Student: The target is a pentapeptide repeat-containing protein from Levilactobacillus: MFINDNFYRAELTDVIFKNCTLVNCQLEAASLYRVQLQNCKLVGTTFDHAVFRDVVITDCDLLLDNLNEVKFTSVKIIASRLVEVNCLDSVMIKTQLTRCDLNQADFSGTGLKALDLSTCDFDELRLTANDLRGCHLNTEQAAYFAQQLLGVQLA

The starting minibinder is: EELPDVILADSDDDDDKPVVILRFPGGTEIIVNRKSFLSFFRSLSSSPSPKSPDFFRFLSNLYHFFLSQLE

A model of the two together, with the target as the first chain:
Amino acid sequence: MFINDNFYRAELTDVIFKNCTLVNCQLEAASLYRVQLQNCKLVGTTFDHAVFRDVVITDCDLLLDNLNEVKFTSVKIIASRLVEVNCLDSVMIKTQLTRCDLNQADFSGTGLKALDLSTCDFDELRLTANDLRGCHLNTEQAAYFAQQLLGVQLA
Amino acid sequence: EELPDVILADSDDDDDKPVVILRFPGGTEIIVNRKSFLSFFRSLSSSPSPKSPDFFRFLSNLYHFFLSQLE
């Protein structure tokens, strides 16, 4: 539907987007308050410096998205593809990631305290040891990070 | 072909909230609370960056439809 469109500093409030497609769009510094994204394709789109509050993202494809320096407050991302997403230096408050594909995503500088990643999948996930503090992981994920962050050799 | 049908409706939820539904061919929908619709439109139309021709057509049609509903 939208290709290479620019929504810089857009204010989106009380909006539900169903089956929308945004390719290489810009929502830098946008404000999303009480927004739902359902079955949307948001490939190659940037939300850098945005604010998300009371946002639900369900069954969406966020491949190659940039979510750098974003504030997430009361956000749920469910059953969504966050493959090769950059989410650097962001803030997550009361935020959930459930059944998401996080393969090759980068969350460096984004604290994941109190988040539960155990239902998410990845072969690689970039973050720092400090970002992982307080995060709930399954056993396989914990072994992965022990290897990647601490240099542990796995048998 | 990016022109939506614009529908004034109540939410299907028990909340009984008045909404504007932008229904596009192919099943794309954007549902905006009526109280927030003008803010939504202003936010999209006031972006300072270049917009595609399809986006301009979308905004123009939406603006004209909104004005026609105020009468």

Tutor: Every structure and outcome here is computed, and none rests on a binding measurement.

Student: What does T28→N + E29→R do to the binder?

Tutor: In strand 3, T28 touches target N19 and C20 and hydrogen-bonds to N19's backbone, while E29 pairs backbones with target K18. The variant is predicted to be damaging. No reliable binding mode emerges, perhaps because strand pairing suffers.

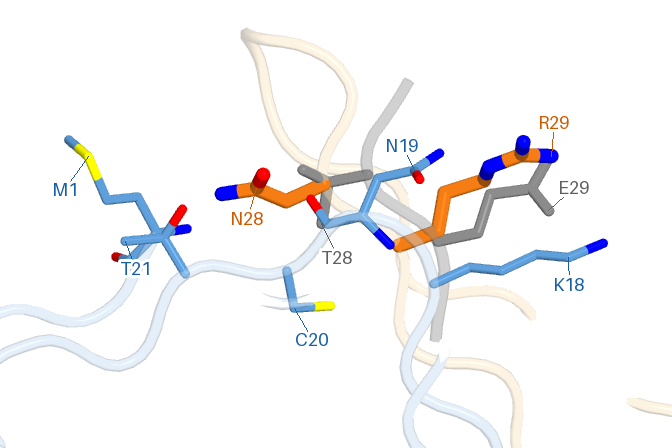
T28→N + E29→R near target K18, N19 and C20, with old side chains gray, new ones orange and target residues blue. In every panel, a dashed line is a polar contact in that particular model; the discussion ignores those that don't recur across predictions.

Student: And F24→E + K51→R + F58→Y?

Tutor: Loop residue K51 grazes target D5; F24 in strand 2 and F58 in helix 2 lack steady target contacts. This is predicted to be damaging, with uncertain docking. Replacing phenylalanines with more polar residues may unsettle the binder's fold.

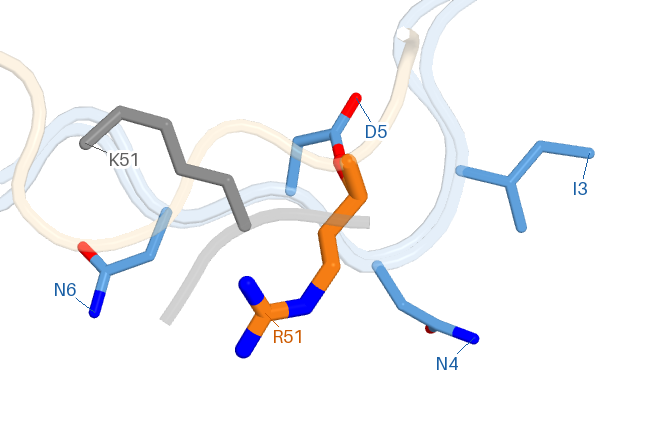
K51→R near target D5 and N6.

Student: What about G27→S + F40→L + S52→E?

Tutor: G27's backbone hydrogen-bonds to target N19, F40 in helix 1 covers target L12, V15 and F17, and loop residue S52 has no steady partner. The prediction is damaging, without a dependable complex. Leucine might underfill that hydrophobic patch, though its effect isn't isolated.

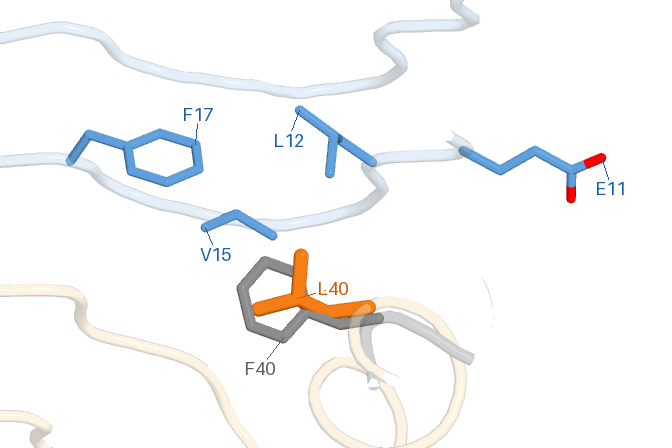
F40→L beside target L12, V15 and F17.

Student: How does E2→D + L44→E fare?

Tutor: E2, in a loop, brushes target M1, and L44 in helix 1 rests on target F7. The pair is predicted to be damaging. Placement becomes uncertain, plausibly because a carboxylate suits an aromatic face poorly.

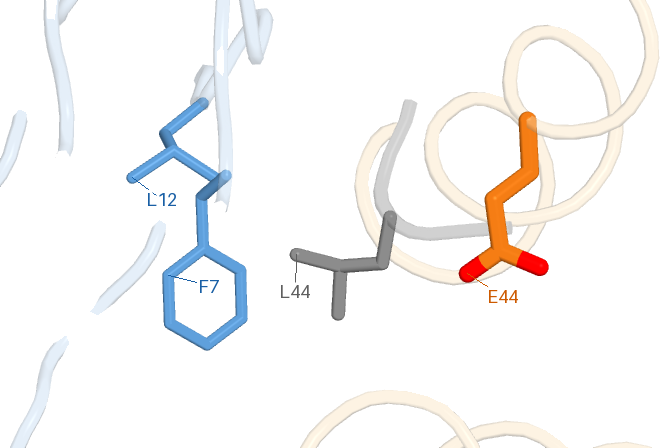
L44→E overlaid on the earlier pose, near target F7 and L12.

Student: And L44→Y + P48→E?

Tutor: L44 meets target F7, while loop residue P48 has no steady contact. This too is predicted to be damaging, with no clear docking. Tyrosine may be too bulky or polar there.

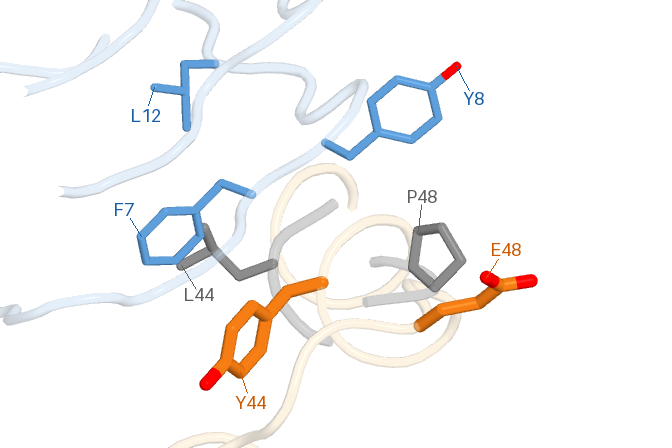
L44→Y + P48→E near target F7 and Y8.

Student: What of F24→L + F40→Y + P50→Y?

Tutor: Only F40 steadily engages the target, at L12, V15 and F17; P50 lies in a loop. A damaging effect is predicted, and the complex is unresolved. Burying a hydroxyl in that patch could be costly.

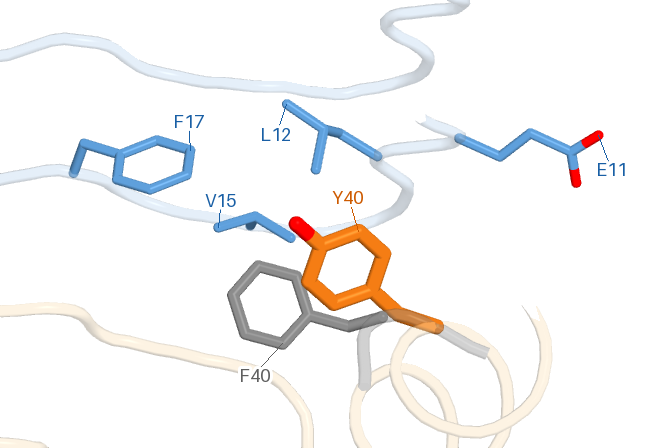
F40→Y beside target L12, V15 and F17.

Student: What happens with S36→R + F58→L?

Tutor: S36 in helix 1 hydrogen-bonds to target D14; F58 has no steady partner. The variant is predicted to be tolerated without gain, so the start remains the best design so far. R36 touches target T13 and forms a salt bridge with D14, while L58 reaches target F2. Repulsion from nearby target R34 may offset these gains.

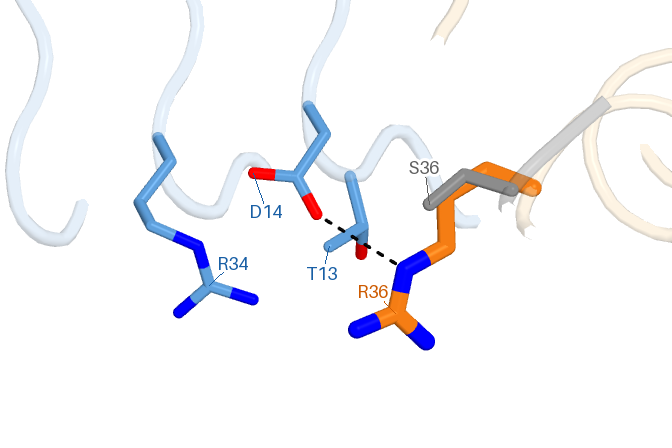
S36→R with target T13, D14 and R34.

Student: And F40→W + L44→N + F55→Y?

Tutor: F40 and L44 cover target L12, V15, F17 and F7, and F55 in helix 2 skims target F2. These are predicted to be damaging together, leaving no trustworthy arrangement. Tryptophan may crowd the patch, and asparagine offers little hydrophobic surface.

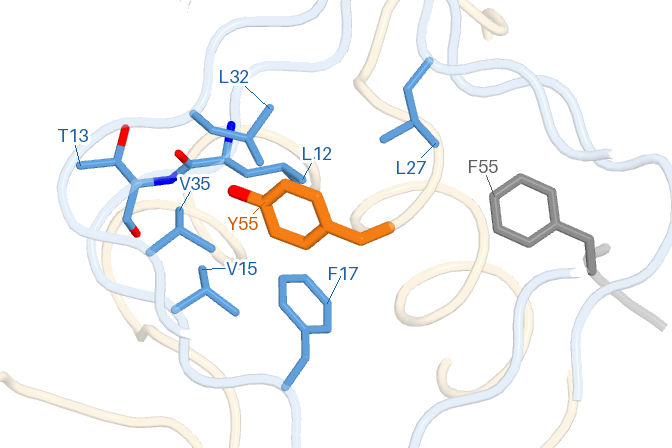
F55→Y overlaid on the earlier pose, with target L12, V15 and F17.

Student: How about F24→W + S43→R + L44→R?

Tutor: S43 in helix 1 touches target A10 and hydrogen-bonds to E11's backbone. L44 contacts target F7; F24 has no steady contact. The set is predicted to be damaging. Docking is uncertain, possibly because long, charged arginines fit this face badly.

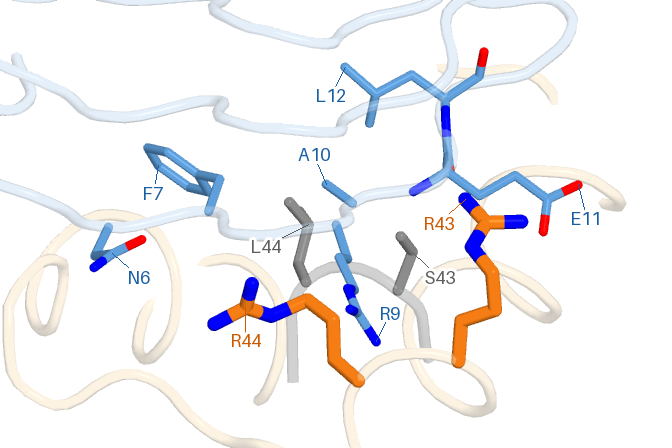
S43→R + L44→R overlaid on the earlier pose, near target F7, A10 and E11.

Student: And T28→P + S49→Q?

Tutor: T28 hydrogen-bonds to target N19 and touches C20; loop residue S49 meets target N6. This is predicted to be advantageous and becomes the best design so far. Both positions keep their neighbors, but the hydrogen bond goes, as do binder I30's contact with target C20 and binder F40's with target F17. The contacts don't explain the gain; proline might usefully stiffen the backbone.

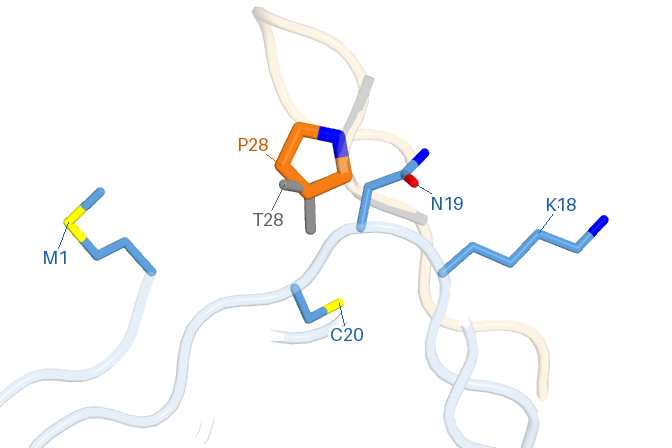
T28→P beside target N19 and C20.

Student: What does I30→L + K35→A do?

Tutor: I30 in strand 3 lies against target F2 and F17, and K35 in helix 1 grazes target D14. The pair is predicted to be severely damaging, with no settled binding mode. Isoleucine's β-branched shape may support the strand and fit those rings, though losing lysine could also matter.

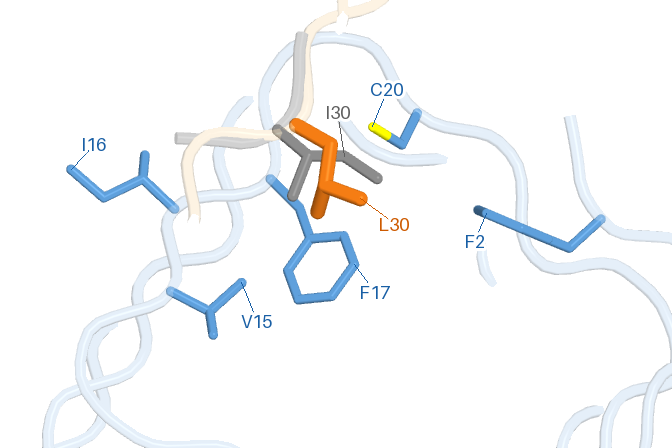
I30→L near target F2 and F17.

Student: And E2→D + F55→V?

Tutor: E2 now lacks steady contacts, while F55 touches target F2, D5 and F7. The prediction is damaging. V55 keeps F2 and D5 but loses F7, suggesting that valine is too short. Target C20 also trades binder P28 for I30.

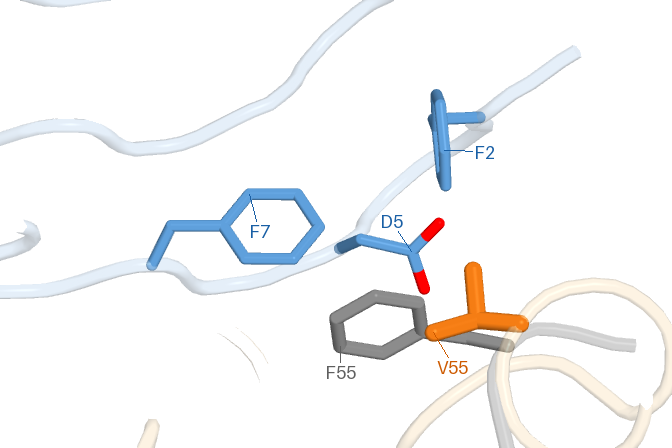
F55→V with target F2, D5 and F7.

Student: What about L22→I + P48→S + F56→A?

Tutor: P48 now leans on target Y8; L22 in strand 2 and F56 in helix 2 have no steady partners. The combination is predicted to be advantageous and is carried forward. None of the new residues steadily touches the target, so the benefit may arise within the binder.

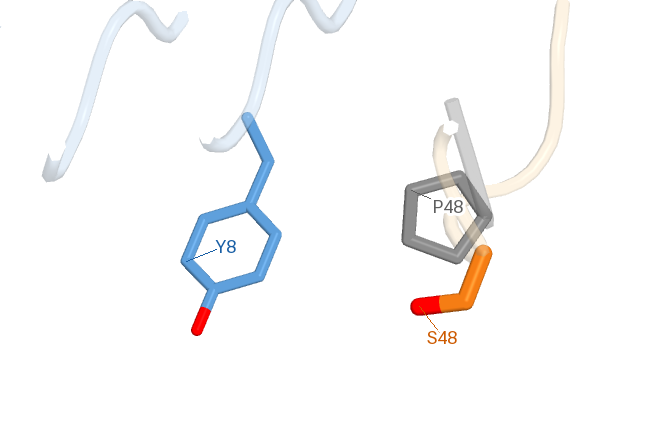
P48→S near target Y8.

Student: How does I31→Y + F58→Y fare?

Tutor: I31 in strand 3 pairs backbones with target I16 and touches K18; F58 now meets target F2. A severely damaging effect is predicted, without reliable docking. Either tyrosine could disturb the packing.

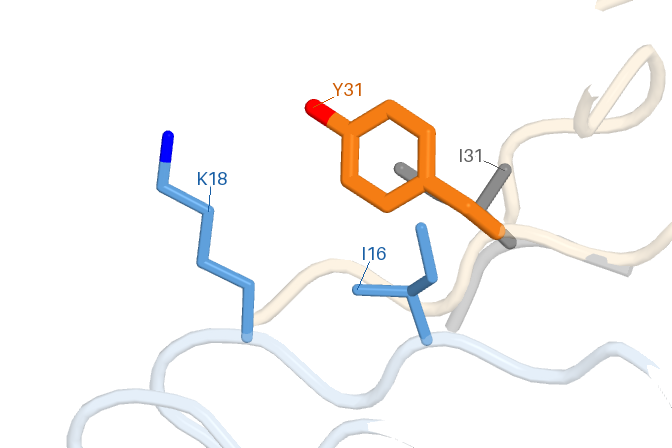
I31→Y beside target I16 and K18.

Student: And E29→S + V32→A + P50→E?

Tutor: In strand 3, E29 pairs with target K18 and V32 contacts target V15; P50 has no steady partner. This is predicted to be highly damaging, leaving placement unclear. Alanine may cover V15 poorly and weaken the strand.

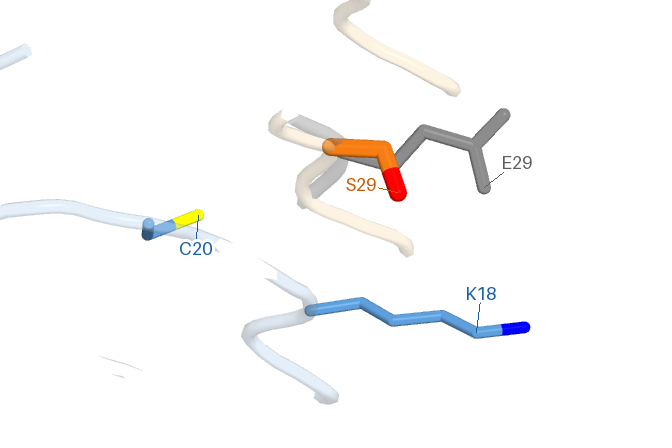
E29→S near target K18 and C20.

Student: What of E29→Q + S36→A + L44→E?

Tutor: The old residues engage target K18, D14 and F7, respectively. The variant is predicted to be severely damaging, and no convincing complex forms. Alanine cannot make serine's hydrogen bond, and charge beside F7 is again a suspect.

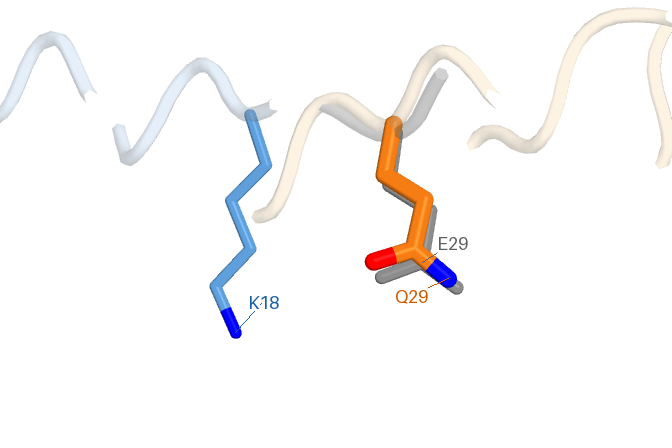
E29→Q beside target K18.

Student: And F55→L + Q69→H?

Tutor: Both sit in helix 2, F55 against target F2, D5 and F7, and Q69 without steady contacts. The pair is predicted to be advantageous and joins the best design so far. L55 keeps those neighbors, apparently reaching where valine cannot, while H69 gains none. Neither substitution earns the credit alone.

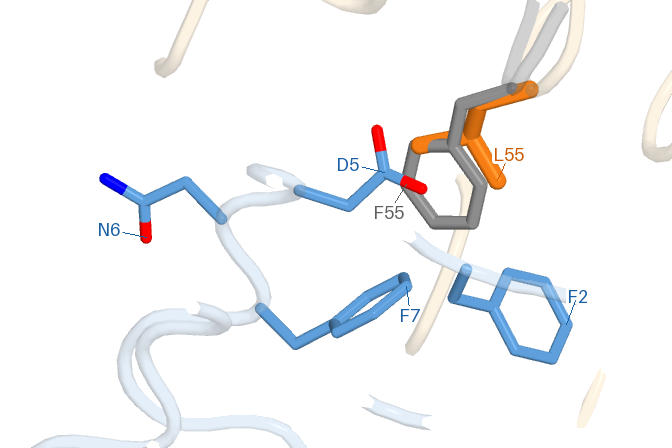
F55→L with target F2, D5 and F7.

Student: What happens with E1→N + N33→L + Q49→K?

Tutor: Terminal E1 has no steady partner, N33 in strand 3 touches and pairs backbones with target D14, and Q49 meets target N6. The set is predicted to be tolerated, changes little and isn't kept. The contacts persist, probably because backbone pairing doesn't require asparagine.

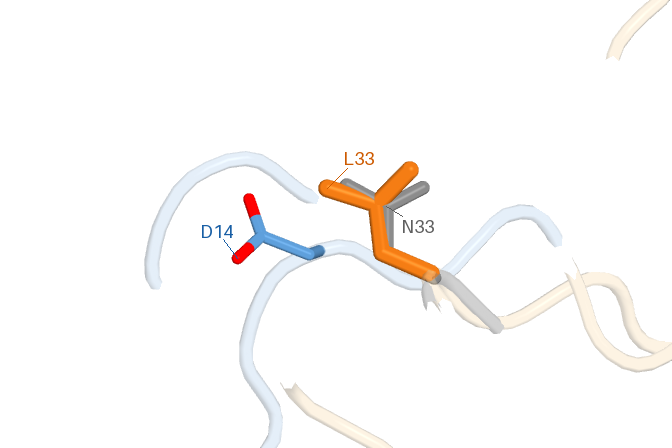
N33→L beside target D14.

Student: And N33→L + S46→E + F66→Y?

Tutor: N33 pairs with target D14; S46 in helix 1 and F66 in helix 2 lack steady contacts. This is predicted to be advantageous and is kept. L33 retains the pairing, and E46 and Y66 gain no partners. Binder S47 picks up target F7, while binder Q49 loses target N6. These small shifts leave the cause unclear.

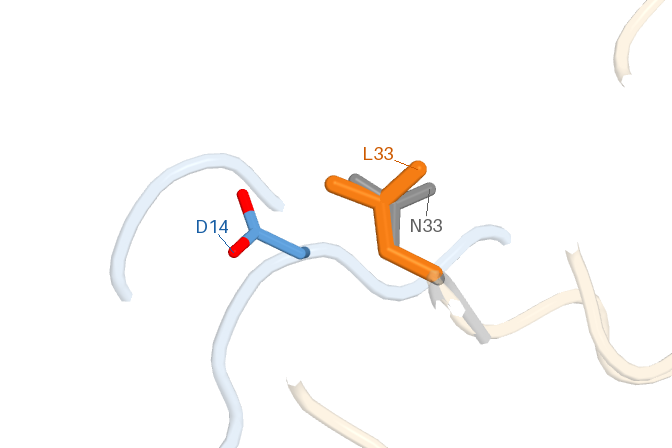
N33→L next to target D14.

Student: Which design is best overall?

Tutor: That variant, predicted to be far better than the start. It carries L22→I + T28→P + N33→L + S46→E + P48→S + S49→Q + F55→L + F56→A + F66→Y + Q69→H.

Its sequence is: EELPDVILADSDDDDDKPVVIIRFPGGPEIIVLRKSFLSFFRSLSESSQPKSPDLARFLSNLYHFYLSHLE

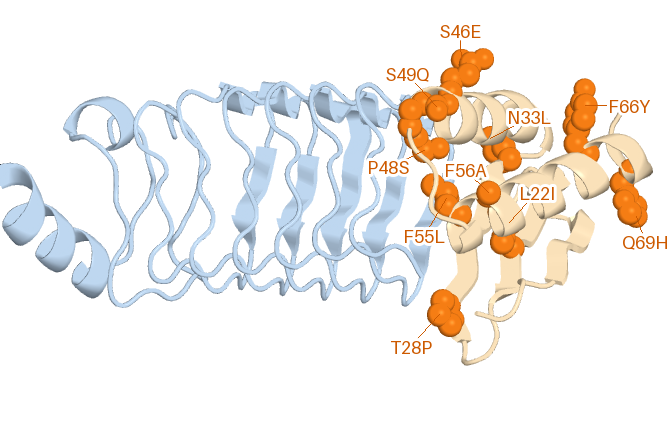
The final complex, with the target pale blue, the binder pale orange and side chains that differ from the start as orange spheres.

Student: So what does this target want from a binder?

Tutor: The predictions favor a strand whose positions 29, 31 and 33 pair backbones with target K18, I16 and D14, with proline at 28 and β-branched hydrophobic residues at 30 to 32.

They also favor hydrophobic cover from the helices: binder F40 on target L12 and V15, L44 on target F7, L55 on target F2 and F7, and F58 on target F2. Serines at 36 and 43 add hydrogen bonds to target D14 and E11.

They argue against charged or polar residues at 44, replacing F40 or the branched strand residues, valine at 55 and tyrosine at 58. Each warning is an inference, since those substitutions all come in combinations.